# Design review: a minibinder against ribonuclease VapC

An aspartate marked the middle of this site on ribonuclease VapC from Caldilineaceae, a charged loop residue touched by both a tryptophan and a tyrosine of the starting 72-residue minibinder. All structures and binding effects described here were computed, not measured in a laboratory.

Target: MTCYLLDVNLLLALADPMHVHHDRAHRWYGMTGQHAWATCPITENGFVRVASHPQYPNRPGDSAAVLGLLRQFCAHSGHVFWADDASLRTILTPNAVFTHNHVTDVYLLGLAAAHGGKLATLDQHISVSSVANGESAIEVLVV

Starting binder: QSSLSSSFPDLMSRQWQEAAREYRANNGGDDDDVTEESAEEFIEYIAEENDDESLTRTMREYYRRFLRRRRQ

Each mutant was built on and compared with the working design, the best so far, and its mutations were carried forward only where stated. Residues belong to the binder unless assigned to the target.

## Helix 2 and the helix 1 pocket

The first mutant was S6E+Y45W. S6 had no lasting target contact, while Y45 in helix 2 lay against target R49 and H53. The pair was predicted to improve binding and was kept. W45 also reached target V50 while E6 stayed free, so the larger ring was the likelier, though unproven, cause.

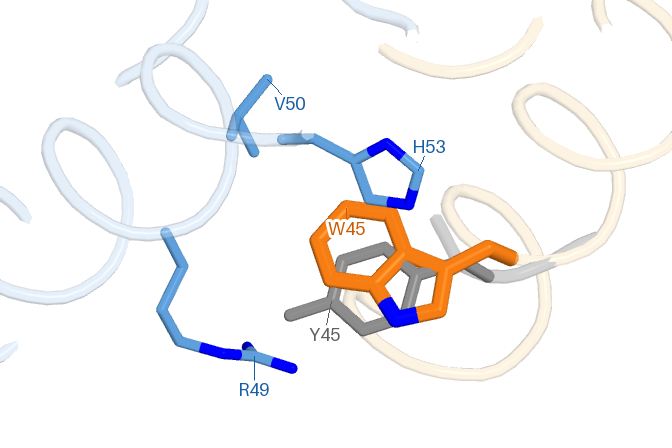
Y45W beside target R49, V50 and H53, with the old side chain gray, the new one orange and target residues blue. Here and below, any dashes link polar atoms that lie close in one sampled model; a bond that most other predictions lack is treated as absent in the text.

W16Y+E49V changed a helix 1 tryptophan nestled among target L12, F47, A51 and others, and a glutamate salt-bridged to target R49. Predicted binding was about the same. Y16 lost those three pocket contacts but kept a hydrogen bond to the target N58 backbone. N50 bonded to target R49, perhaps offsetting the lost bridge.

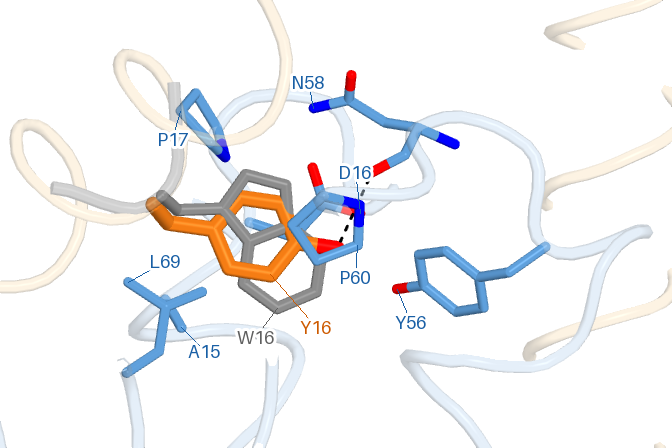
W16Y with target A15, P17, N58 and P60.

## The target loop around D16

In Y23I+Y62Q, Y23 had hydrogen-bonded to target R59, while Y62 in helix 3 had bonded to target D16 and lain among target M18, H19, V20, Y56 and P57. The predicted effect was negative. I23 touched only target G61, and Q62 traded target D16 for backbone bonds. Either missing ring could have been responsible.

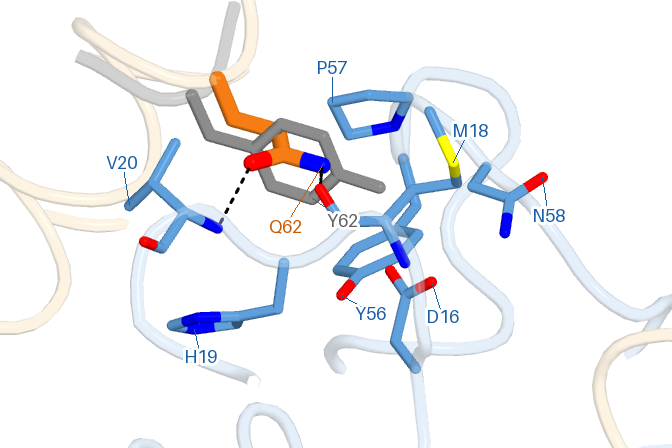
Y62Q with target D16, M18, H19 and V20.

E49Y+Y62N replaced the same tyrosine and the glutamate paired with target R49. It was expected to hurt binding. Y49 only grazed that arginine, and N62 reached only target V20, probably too short to fill the tyrosine's space.

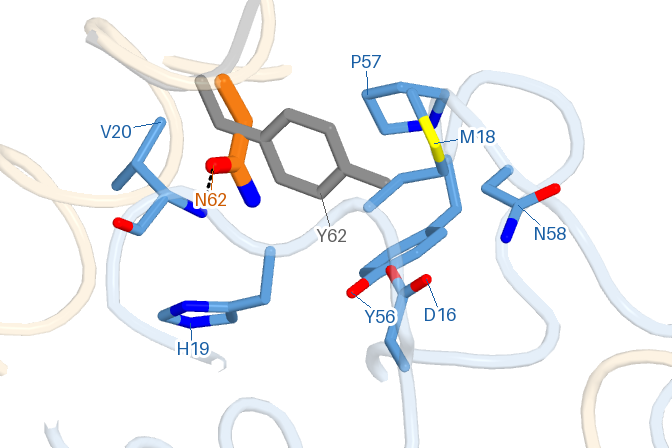
Y62N with target D16, V20 and Y56.

## The target loop from H53 to N58

E41R+M59A altered E41, which had no stable partner, and M59, which rested on target Y56. The mutant was predicted to impair binding. Neither new residue engaged the target, suggesting that the methionine's packing mattered, though the charge reversal may have contributed.

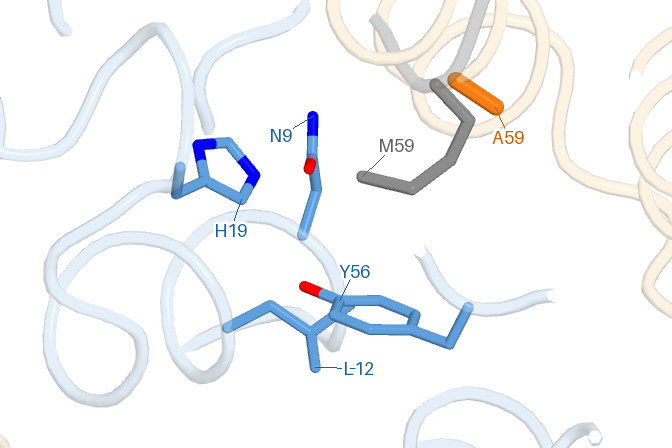
M59A with target N9, L12, H19 and Y56.

Before F42M+S54E, F42 lay across target H53, Q55 and Y56, and S54 touched target D123. The predicted effect was neutral. M42 kept the same partners, apparently standing in for the ring. E54 reached target L122, a gain possibly cancelled by repulsion from target D123.

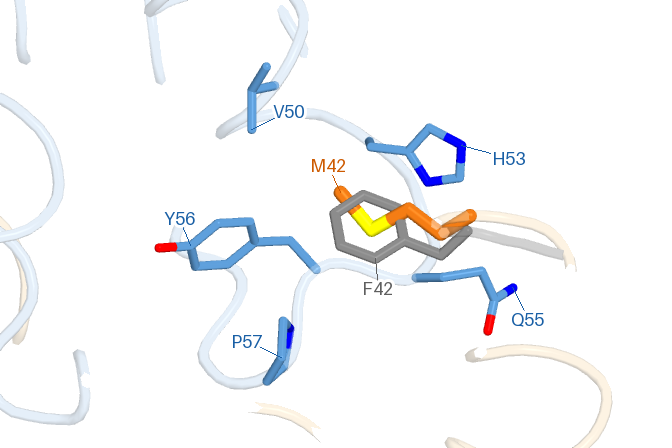
F42M with target H53, Q55 and Y56.

D31F+Y63H changed a loop aspartate with no firm contact and a tyrosine bonded to the target Q55 backbone. It was expected to help binding, and both mutations joined the working design. H63 preserved the bond, while F31 settled onto target M18 and N58. This new packing plausibly explained the gain, although neither mutation was tried alone.

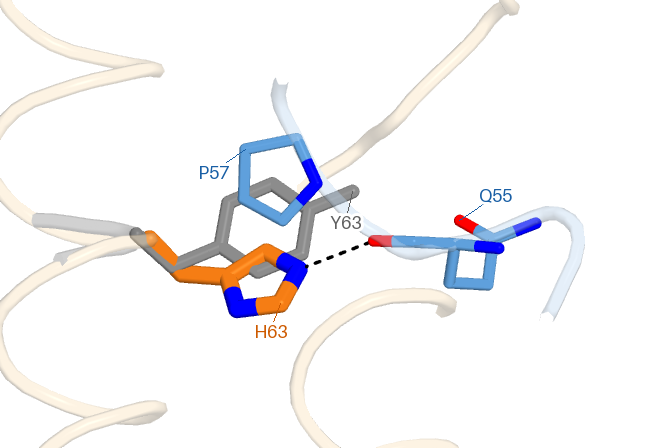
Y63H with target Q55 and P57.

For Q17I+D33N, Q17 had touched target P17 and hydrogen-bonded to target N58, while D33 skimmed target Q55. The predicted effect was negative. N33 changed little, but the nonpolar I17 could not form the hydrogen bond, a likely source of the penalty.

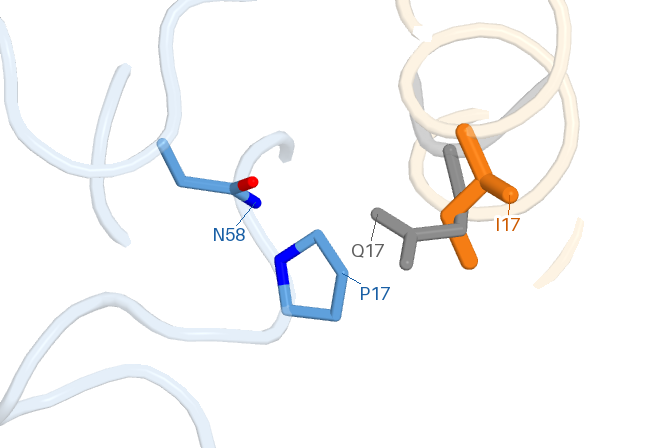
Q17I with target P17 and N58.

## Helix 1 and the surface around target M18

F8Y+Y62K replaced a phenylalanine lying against target W37, F73 and H76, and the tyrosine bonded to target D16. It was predicted to impair binding severely. Y8 left target W37 and gained backbone bonds. K62 formed a salt bridge with target D16 but lost target M18 and V20, suggesting that charge pairing could not replace a ring.

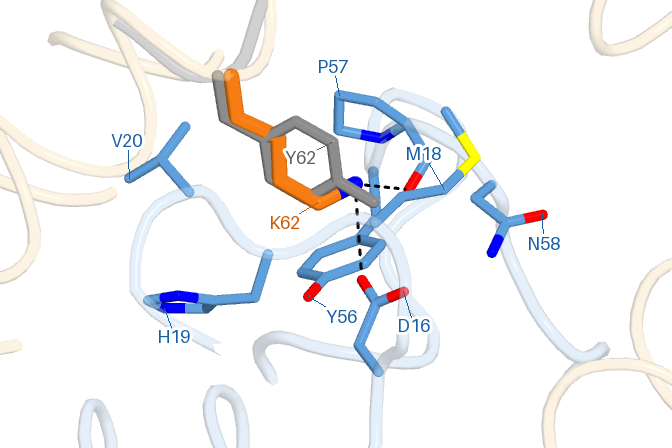
Y62K with target D16, H19, Y56 and P57.

F31Y+E49K altered the ring on target M18 and N58 and the bridge to target R49. The pair was expected to hurt binding. Y31 held no stable contact, and K49 hardly met the arginine. A poorly accommodated hydroxyl and repulsion between positive charges were both possible causes.

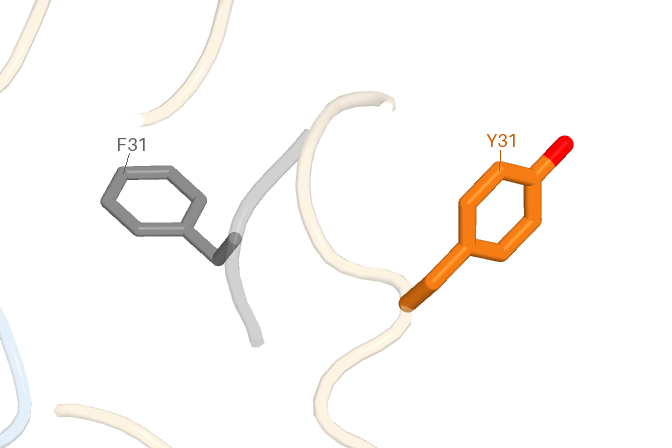
F31Y, with the old binder laid onto the new pose.

In A19L+R24H, A19 had brushed target P60 and R24 had hydrogen-bonded to target N58. The predicted effect was negative. L19 gained packing against target P60 and L69, but the shorter H24 lost the bond, which may have mattered more.

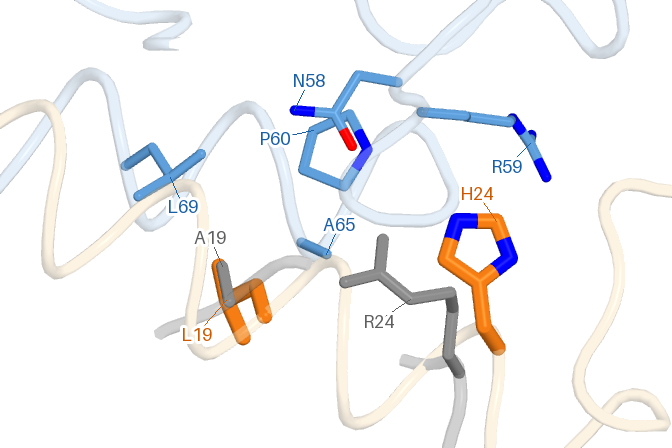
A19L+R24H with target N58, R59, P60 and L69.

D32G+Y62E changed an aspartate at the fringe of target P54 and R59, together with the tyrosine on target D16. It was expected to hurt binding greatly. G32 made no lasting contact, E62 retained only target H19 and V20, and F31, R65 and F66 lost contacts with target M18. Exchanging the ring for an acid seemed to loosen the whole patch.

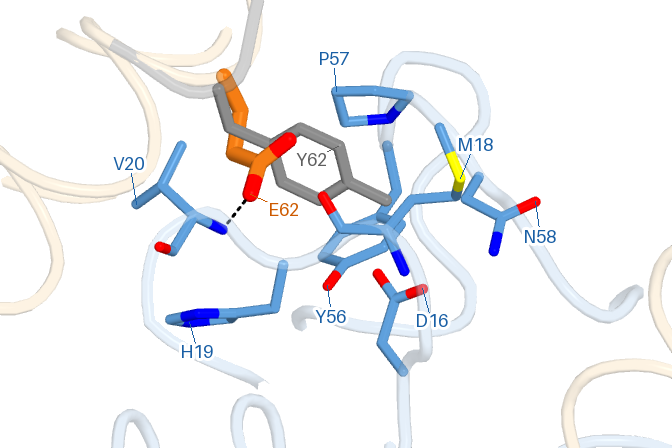
Y62E with target D16, M18, H19 and V20.

## The flanks at target Q72 and D123

Q15R+F42H replaced a glutamine resting on target Q72 and F73 and the ring covering target H53, Q55 and Y56. It was predicted to impair binding. R15 exchanged packing for a hydrogen bond to target Q72, and the more polar H42 kept its neighbours. The contacts offered no clear explanation.

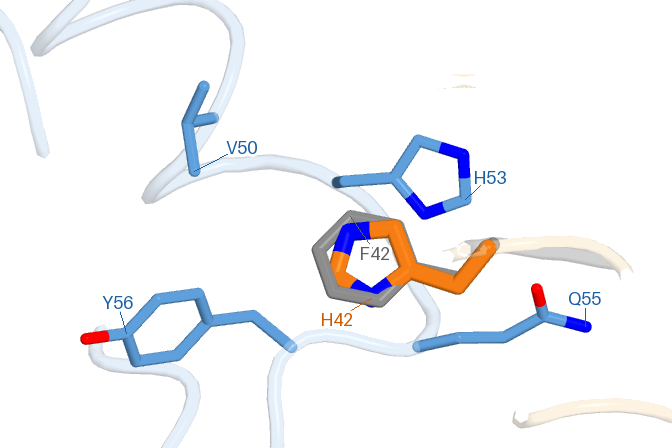
F42H with target H53, Q55 and Y56.

S54K+R65K involved the serine beside target D123 and an arginine that touched target V20 and bonded to the target M18 backbone. The predicted effect was negative. K54 formed salt bridges with target D7 and D105, but K65 lost the backbone bond. The bridges may have repaid little of the cost of pulling water away from the charges.

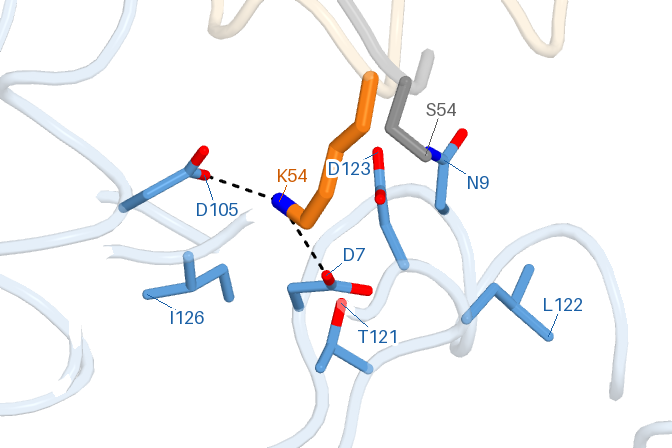
S54K with target D7, D105 and D123.

## Helix 3 and the connecting loops

With F31I+L55A, the old residues had covered target M18 and N58, and target N9, respectively. The mutant was expected to hurt binding. I31 lost steady contact and A55 scarcely reached its partner, so reduced packing at either site could account for the result.

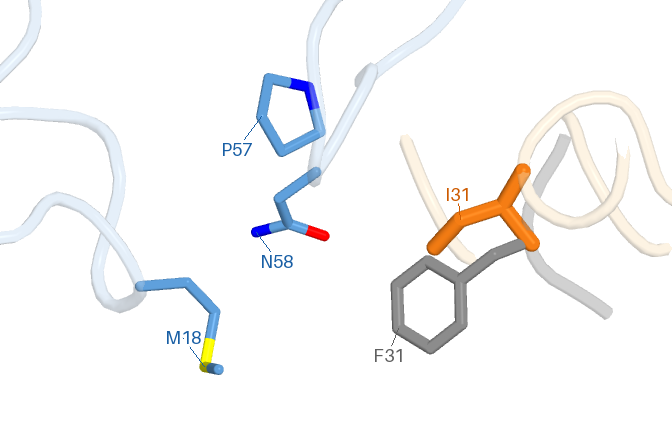
F31I with target M18, P57 and N58.

W45Y+R65I reverted the tryptophan on target R49 and H53 and replaced the arginine bonded to target M18. It was predicted to impair binding. Y45 kept both partners, whereas I65 lost the bond and only grazed target V20. This again suggested a role for R65, though the smaller ring may have shared the cost.

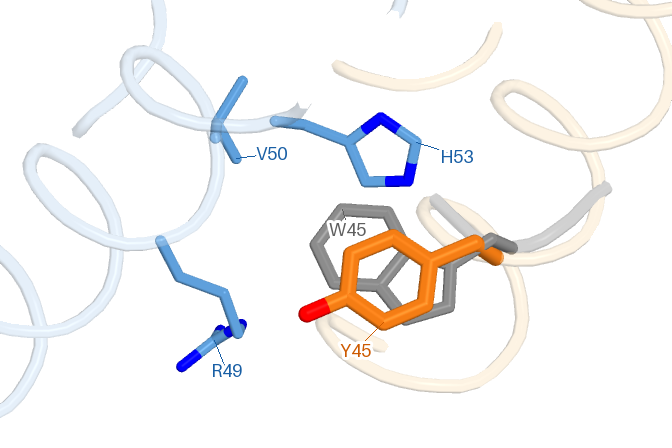
W45Y with target R49, V50 and H53.

R24K+Y62E changed the hydrogen-bond partners of target N58 and D16. The predicted effect was strongly negative. K24 disengaged, and E62 placed its negative charge near target D16. Repulsion probably compounded the loss of the ring and both bonds.

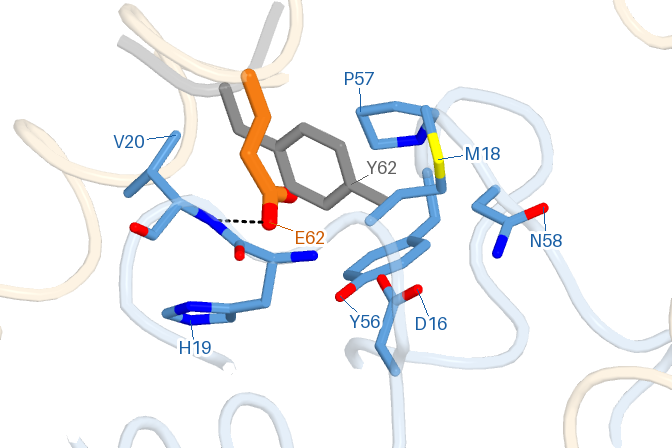
Y62E with target D16, H19, V20 and N58.

Q15K+D51S altered the glutamine on target Q72 and F73 and a loop aspartate touching target N101. Predicted binding was essentially unchanged. K15 hydrogen-bonded to target Q72 and S51 stayed against target N101, suggesting some tolerance at these edges.

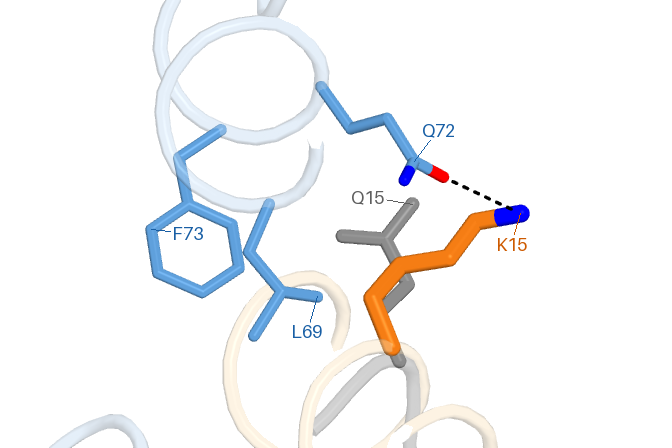
Q15K with target L69, Q72 and F73.

## The whole interface

The best design carried S6E+D31F+Y45W+Y63H. It was predicted to bind far better than the start, and its interface was modelled with confidence.

Final binder: QSSLSESFPDLMSRQWQEAAREYRANNGGDFDDVTEESAEEFIEWIAEENDDESLTRTMREYHRRFLRRRRQ

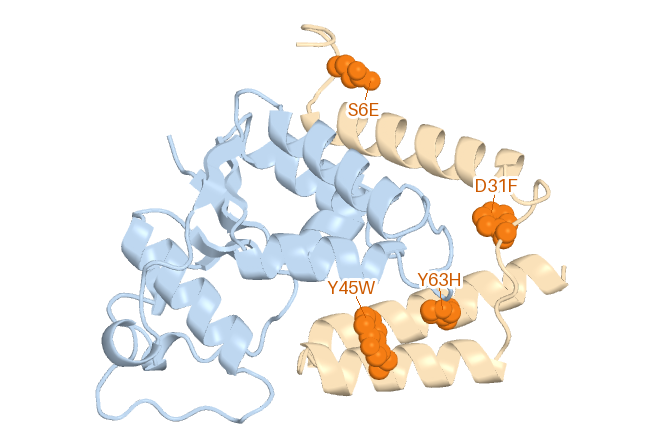
The final complex, with the target pale blue, the binder pale orange and side chains that differ from the start as orange spheres.

Because mutations came in pairs, preferences at single positions remained inferences. The predictions most consistently favored tyrosine at position 62, with its ring between two target loops and its hydroxyl bonded to target D16. Every mutant replacing it fared worse, and those with a charge there far worse. They also favored phenylalanine at 31, tryptophan at 45, and hydrophobic bulk at 55 and 59. Position 16 accepted tryptophan or tyrosine, 42 phenylalanine or methionine, and 63 tyrosine or histidine.

Around this packing, the predictions favored keeping Q17 and R24 bonded to target N58, and R65 bonded to the target M18 backbone. They argued against shortening those arginines, putting tyrosine or isoleucine at 31, or giving up existing packing and hydrogen bonds in return for new salt bridges.